An exposed strand edge offers a binder backbone hydrogen bonds, but recognizing one particular edge means matching the side chains around it too. On this target, a ribosomal subunit interface protein from Bacteroidia, the strand leads through a polar loop into a helix bearing both greasy and acidic groups. The binder is a nanobody. All structures and binding outcomes here are computed, not measured.

Target sequence: MEIRVQSVKFNADQKLLDFIDKKVNKLSRFFDDVIRTEVILSLLPDVDNKNVKIKVMIPGNDLVVEKNASTFEDAVVDCVAVLKDQLVRTKEKRGDVRKKMPVDELIG

Starting nanobody: DVQLVESGGGLVQPGGSLRLSCAASGFTFSLYLMGWFRQAPGKEREFIGAILPGGRIAYYAVSEKGRFTISRDNSKNTLYLQMNSLRPEDTAVYYCAASDDGSIDSMQNGEDLYWGQGTLVTVSS

The two are predicted to dock like this:
Amino acid sequence: MEIRVQSVKFNADQKLLDFIDKKVNKLSRFFDDVIRTEVILSLLPDVDNKNVKIKVMIPGNDLVVEKNASTFEDAVVDCVAVLKDQLVRTKEKRGDVRKKMPVDELIG
Amino acid sequence: DVQLVESGGGLVQPGGSLRLSCAASGFTFSLYLMGWFRQAPGKEREFIGAILPGGRIAYYAVSEKGRFTISRDNSKNTLYLQMNSLRPEDTAVYYCAASDDGSIDSMQNGEDLYWGQGTLVTVSS
Repeated sequence: MEIRVQSVKFNADQKLLDFIDKKVNKLSRFFDDVIRTEVILSLLPDVDNKNVKIKVMIPGNDLVVEKNASTFEDAVVDCVAVLKDQLVRTKEKRGDVRKKMPVDELIG
Repeated sequence: DVQLVESGGGLVQPGGSLRLSCAASGFTFSLYLMGWFRQAPGKEREFIGAILPGGRIAYYAVSEKGRFTISRDNSKNTLYLQMNSLRPEDTAVYYCAASDDGSIDSMQNGEDLYWGQGTLVTVSS
């Protein structure tokens, strides 16, 4: 899964990028056809000012989650938790036919 | 003896696409942070983005609008830049870079990097 990261008005460090890779890459286990994931990191003028916006692009839809936390790492975890639930629900609603490709069906 | 050789530059029409390659030798490519820069006529060298050794995650300058994609093939020691929807303002010499210390900060600032010689991209009718 490709992960595109940008940071607004600050430079992300290597440890944060590695953390994002580790946590966000796991989303591909919950949906087979993730096209791309985009992560935007921002600082806001508030308490818990680490903002993370994650967009997961799948065929026919984009899923977008935005969270604030005291660290970027915590905000990433919060985004991933919500996105995981959304991807699972989307897959169930579509009845992913590739999961049921006819390994058990007799074709006459 | 680090060597980086860019290729794939040339003349392209507005709206077109071009894929640049950077062939690397003289180091363990799969362990290096790699990046792309460009320098338009009369302007300072500009960071485009960098890609981590694993190849799954790329970090882009905030000014990048999603038209460019960085990738790497560690089995071929090659870095790529896919450029789509090209515009005249994309006209520049494009440079491949490798980070000696693996630091994203050094990469973004253009410091302590190994550089290729550049490949010219001209976007014009």

Numbering is sequential along each chain; residues cited up to 25 are the target's, and higher numbers are the binder's. Initially, binder Arg56, Ala58 and Tyr60 pair backbones with target Ile3 and Val5. CDR2 also covers the helix at Leu17 and Asp21, while CDR3 meets the loop.

## Round 1: L31R/M107E

With L31R/M107E, the binder is predicted to hold the target far less firmly. Neither Leu31 in CDR1 nor Met107 in CDR3 has a steady target contact, and the variant cannot be placed reliably, so contacts leave the drop unexplained. The starting design remains the running best.

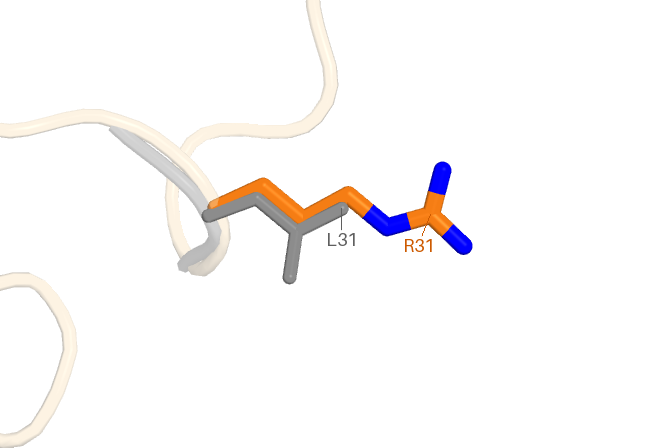
L31R overlaid on the earlier pose, with the old side chain gray and the new orange; target residues, otherwise blue, are too distant to appear. Here and below, any dashes link polar atoms that lie close in one sampled model; the discussion ignores those that don't recur across predictions.

## Round 2: I57T/M107E

Basically, I57T/M107E pushes predicted binding upward. In CDR2, Ile57 lies against target Ile3, Val5, Leu17, Ile20 and Asp21. Threonine keeps only Ile3 and Asp21 but adds a hydrogen bond to the latter, and a carboxylate plausibly prefers a hydroxyl neighbor to hydrocarbon. Glu107 merely grazes target Asn11, though neither replacement is tested alone. Both carry forward.

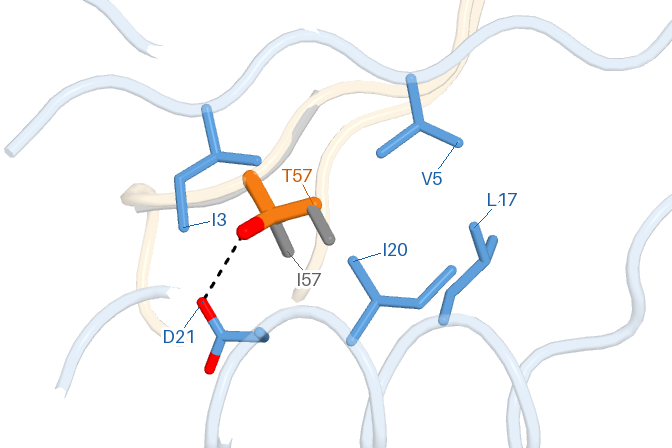
I57T among target Ile3, Val5, Leu17, Ile20 and Asp21.

## Round 3: R56Y/Y59L/G102T

Against the target, R56Y/Y59L/G102T makes for a worse predicted binder. Tyr56 keeps the backbone pairing but loses arginine's salt bridge to target Asp21. Leu59, lacking tyrosine's reach and hydroxyl, gives up hydrogen bonds to target Ser7 and the Ala12 backbone. These CDR2 losses apparently outweigh a new backbone bond from Thr102 to target Gln14. The running best stands.

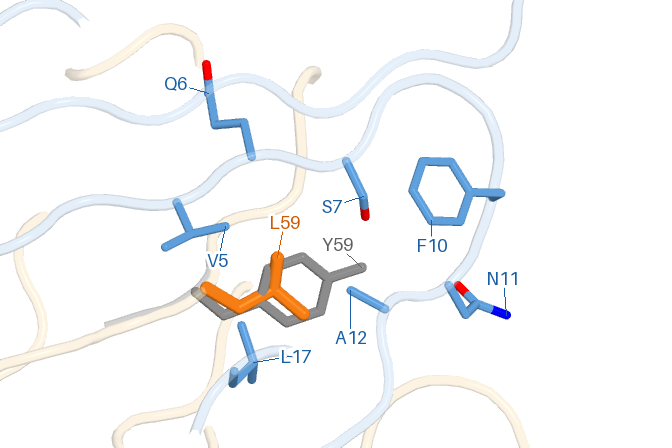
Y59L beside target residues including Val5, Ser7, Ala12 and Leu17.

## Round 4: P53N/G102H/E107M

The P53N/G102H/E107M combination boosts predicted affinity. Asn53 and the restored Met107 make no lasting target contact, and His102 only brushes target Gln14, as glycine does. Nearby, however, binder Ile104 gains packing against Asp13 and Gln14 and a backbone hydrogen bond to Gln14. The benefit may therefore be indirect, through the way CDR3 settles. All three replacements are kept.

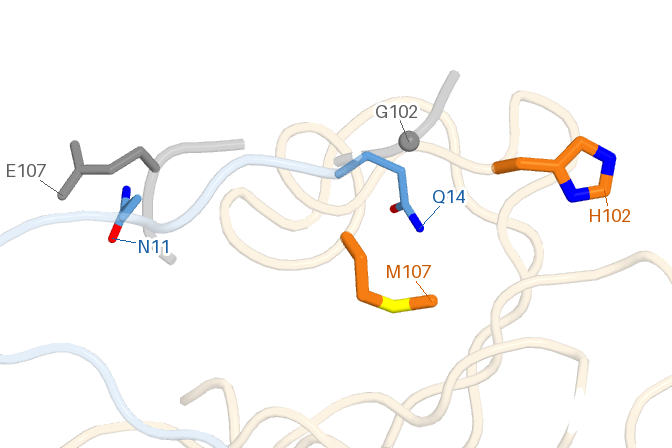
G102H and E107M with target Asn11 and Gln14.

## Round 5: R56W/I104S

With R56W/I104S, the modelled binder holds the target less firmly. Trp56 rests against target Met1 and Asn25 but offers no polar bond in place of the Asp21 salt bridge. Ser104 adds hydrogen bonds to the target backbone at Ala12 and Gln14, while losing isoleucine's packing against Asp13 and Leu17. Such bonds compete with water and may not repay the lost hydrophobic contact. Neither replacement is kept.

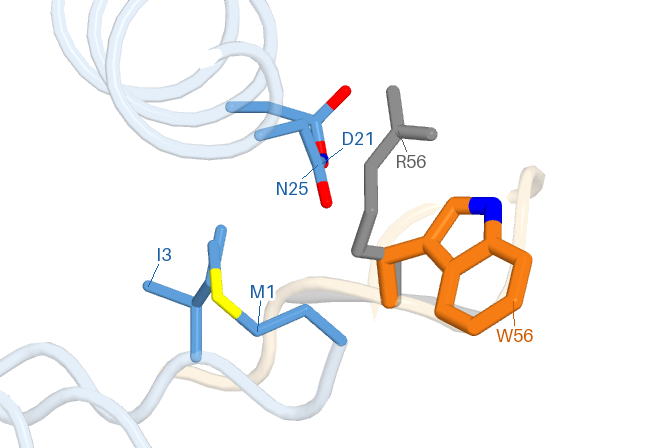
R56W with target Met1, Ile3, Asp21 and Asn25.

## Round 6: G54S/D105E

G54S/D105E pushes computed binding upward. Where Gly54 has no steady contact, serine gives target Asp21 another hydrogen bond. Asp105 only skims target Ala12, whereas the longer glutamate lies along Asp13 and hydrogen-bonds to the Gln14 backbone. This brings two negative charges close together, a cost the new contacts seem to cover. Both replacements join the running best.

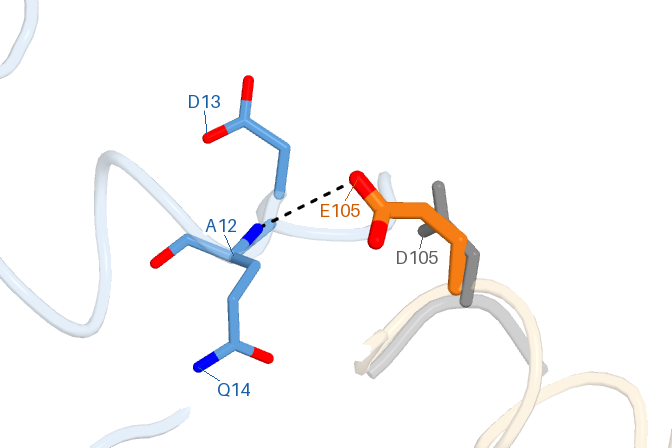
D105E beside target Ala12, Asp13 and Gln14.

## Round 7: I104L/Q108S

I104L/Q108S makes for an essentially unchanged binder in the prediction. Leu104 preserves isoleucine's contacts and adds target Ala12, while the short Ser108 largely gives up glutamine's contact with Asn11. Elsewhere, binder Thr57 reaches Leu17 and Ser54 loses its bond to Asp21. Gains and losses may cancel, and the running best stays.

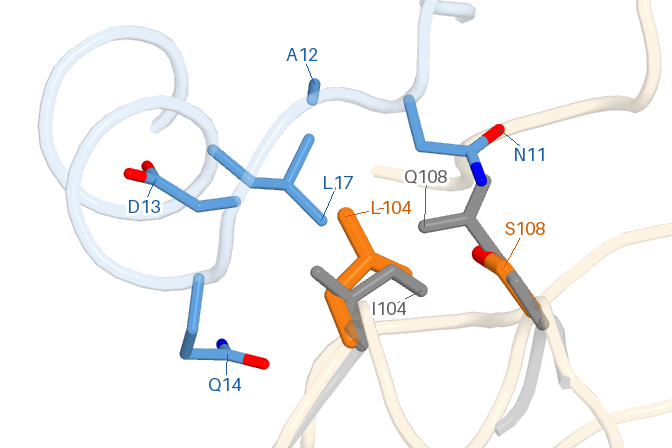
I104L and Q108S with target Asn11, Ala12, Asp13, Gln14 and Leu17.

## Round 8: R56K/T57N/H102S

The R56K/T57N/H102S combination severely compromises predicted affinity. In the running best, Arg56 and Thr57 both engage target Ile3 and Asp21, while His102 is peripheral. Lysine conserves charge and asparagine polarity, but neither conserves shape, which may matter here. No dependable bound arrangement emerges to test that idea, and the variant is dropped.

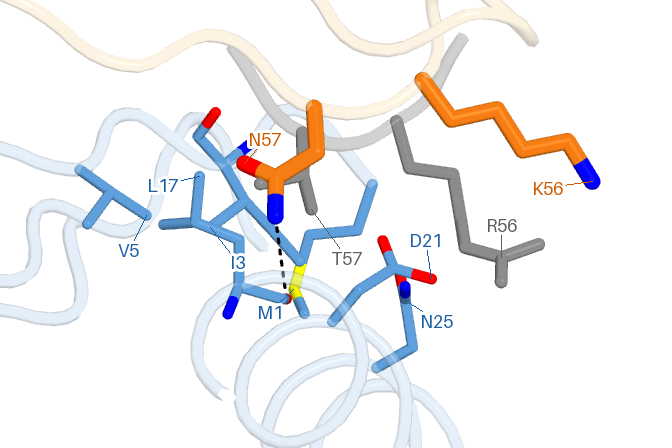
R56K and T57N near target residues including Ile3, Asp21 and Asn25.

## Round 9: S54V/R56G/I104V

With S54V/R56G/I104V, the binder is expected to hold the target much less firmly. Val54 and Gly56 remove a hydroxyl and a positive charge that serve target Asp21, and Val104 shortens a side chain that reaches Leu17. Any of these could contribute, but the variant's placement is uncertain. None carries forward.

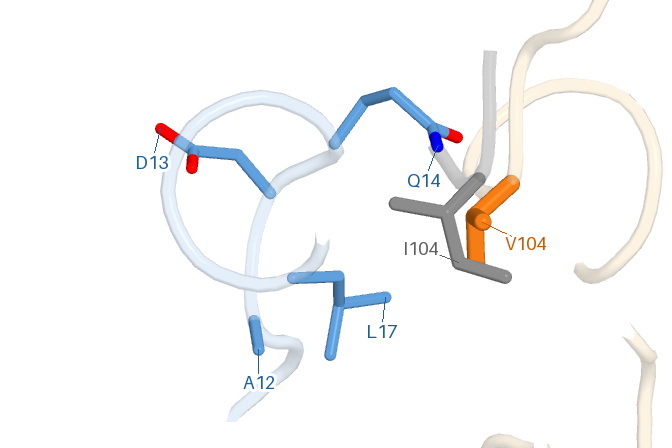
I104V with target Ala12, Asp13, Gln14 and Leu17.

## Round 10: L52N/T57K/I104Y

L52N/T57K/I104Y pushes predicted binding sharply downward. Binder Leu52 and Ile104 both cover target Leu17; the first becomes polar and the second bulky. Lysine could in principle pair with Asp21, but may be too long for threonine's place. Without a trustworthy complex these remain inferences, and the running best is retained.

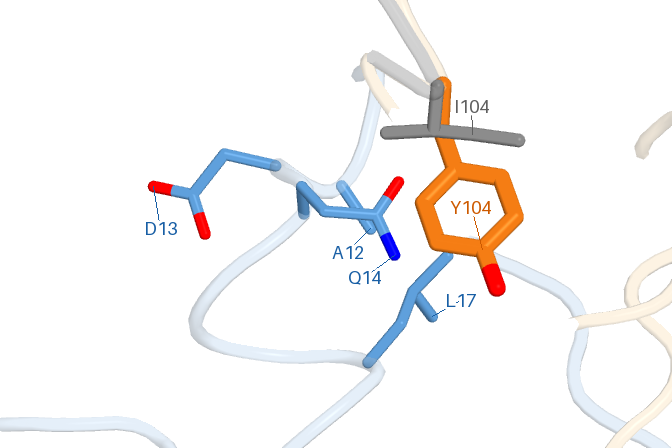
I104Y overlaid on the earlier pose, with target Ala12, Asp13, Gln14 and Leu17.

## Round 11: A58T/E105G

Against the target, A58T/E105G makes for a far worse predicted binder. Thr58 preserves alanine's backbone pairing with target Ile3 and Val5, although nearby binder Tyr60 loses a hydrogen bond to Arg4. Gly105 abandons glutamate's contacts with Asp13 and Gln14 and may loosen CDR3. The two effects cannot be separated, and both replacements are discarded.

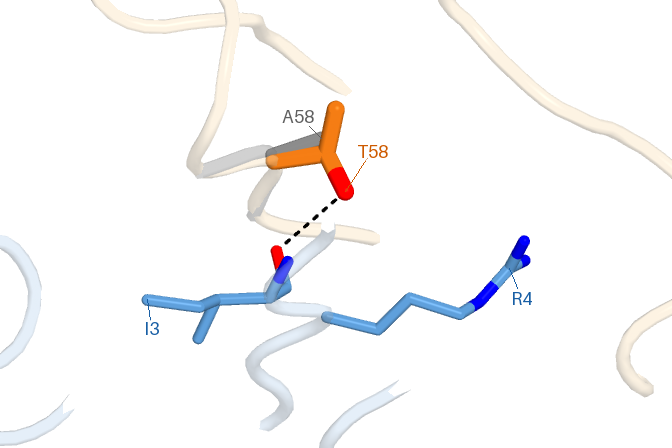
A58T beside target Ile3 and Arg4.

## Round 12: S103V/I104L/E105G

The S103V/I104L/E105G combination compromises computed affinity. Val103, like serine, hardly meets target Gln14, and Leu104 keeps isoleucine's contacts. Gly105 again loses Asp13 and Gln14, making it the likeliest cause. The milder drop hints that Thr58 adds its own penalty in round 11. The running best is unchanged.

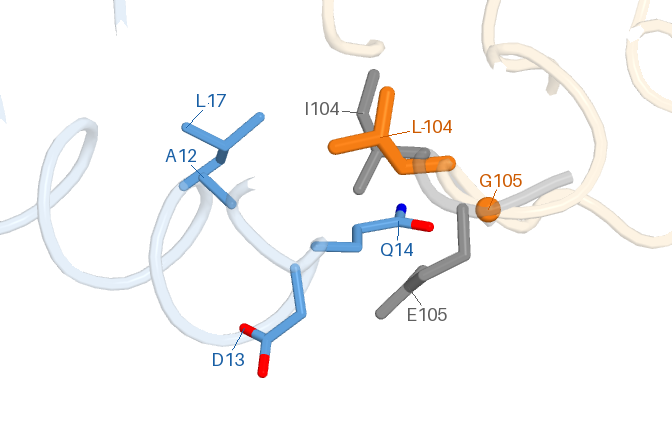
I104L and E105G with target Ala12, Asp13, Gln14 and Leu17.

## Round 13: R56S/I104L

With R56S/I104L, the binder is predicted to hold the target about as firmly. Ser56 loses the Asp21 salt bridge but keeps the strand pairing and hydrogen-bonds to target Asn25 and the Met1 backbone. Leu104 adds Ala12, with the same shifts at binder Thr57 and Ser54 as in round 7. The salt bridge thus appears dispensable when other contacts compensate. The running best stays.

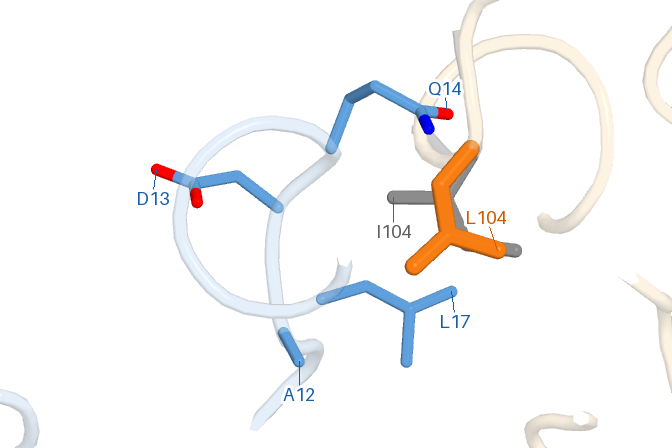
I104L against target Ala12, Asp13, Gln14 and Leu17.

## Round 14: A58P/S103G/I104P

A58P/S103G/I104P drives modelled binding steeply downward. Proline has no amide hydrogen and restricts the backbone, so it probably disrupts the pairing of Ala58 with target Ile3 and Val5, and perhaps the bond from Ile104 to Gln14. Gly103 adds flexibility at a marginal contact. No reliable complex confirms this reading, and nothing is kept.

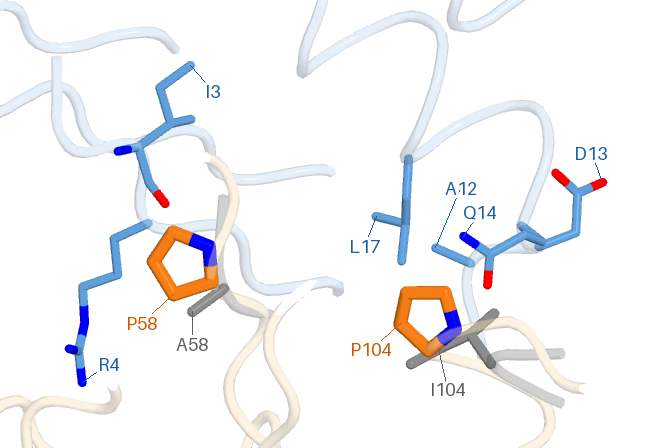
I104P and A58P overlaid on the earlier pose, with target residues including Ile3, Arg4, Gln14 and Leu17.

## Round 15: L52V/R56K/S103D

L52V/R56K/S103D makes for a much worse binder in the model. Val52 falls short of leucine's packing against target Leu17 and Asp21. Lys56 forms no salt bridge despite its charge, and binder Ser54 also loses its bond to Asp21, while Asp103 stays marginal. The combined retreat from the helix likely explains the drop, and the variant is set aside.

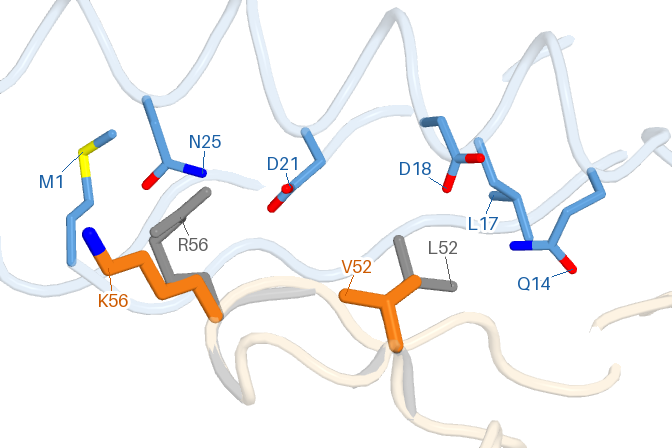
R56K and L52V with target residues including Leu17, Asp18, Asp21 and Asn25.

## Round 16: Y59G/Q108H

The Y59G/Q108H pair greatly compromises predicted affinity. Glycine deletes a side chain spanning the target's strand, loop and helix, from Val5 and Ser7 to Ala12 and Leu17. Histidine replaces a glutamine that meets only Asn11. Losing tyrosine is the more plausible cause, though it is not isolated and the variant has no well-defined placement. Neither replacement is kept.

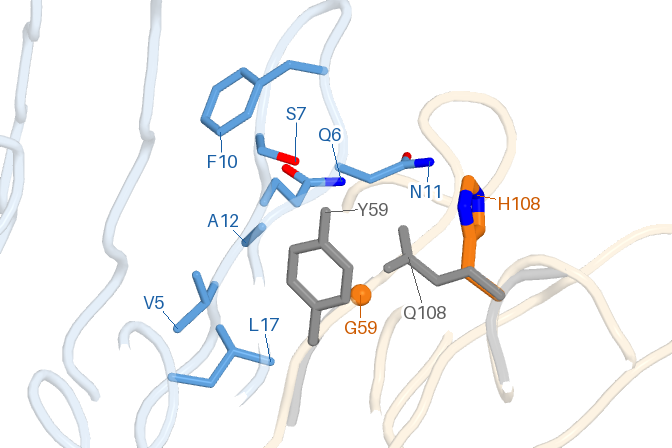
Y59G and Q108H overlaid on the earlier pose, with target residues including Val5, Ser7, Asn11, Ala12 and Leu17.

## The resulting design

The overall best comes from round 6. It carries P53N/G54S/I57T/G102H/D105E and is predicted to bind far better than the start, with a confidently modelled interface.

Final sequence: DVQLVESGGGLVQPGGSLRLSCAASGFTFSLYLMGWFRQAPGKEREFIGAILNSGRTAYYAVSEKGRFTISRDNSKNTLYLQMNSLRPEDTAVYYCAASDDHSIESMQNGEDLYWGQGTLVTVSS

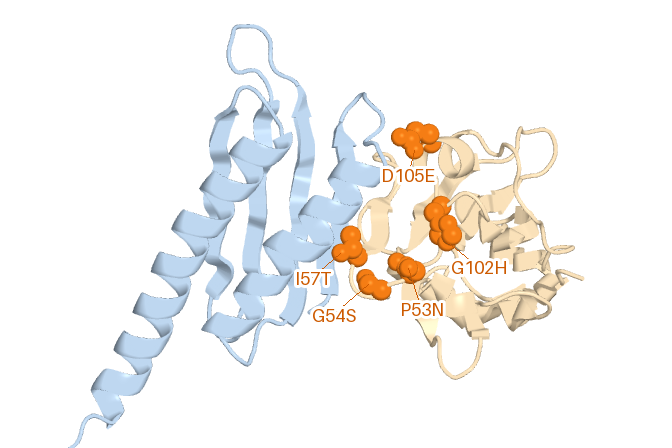
The whole final complex, with the target pale blue, the binder pale orange and side chains that differ from the start as orange spheres.

## What the target wants

The predictions favor a binder that pairs with the target's strand through the backbone at 56, 58 and 60, with a small alanine at 58 and a tyrosine at 59 supplying both ring and hydroxyl. Target Leu17 suits aliphatic cover from Leu52 and from isoleucine or leucine at 104. Target Asp21 suits small hydroxyl donors at 54 and 57, supported by Arg56, although serine at 56 is tolerated alongside Leu104. At 105, glutamate has the length to reach the target's Gln14 backbone.

Because the replacements come in groups, individual preferences remain inferences. With that caution, the predictions favor avoiding proline where the backbone binds, glycine at 59 or 105, aromatic rings at 56, and shorter or more polar side chains at 52 and 104.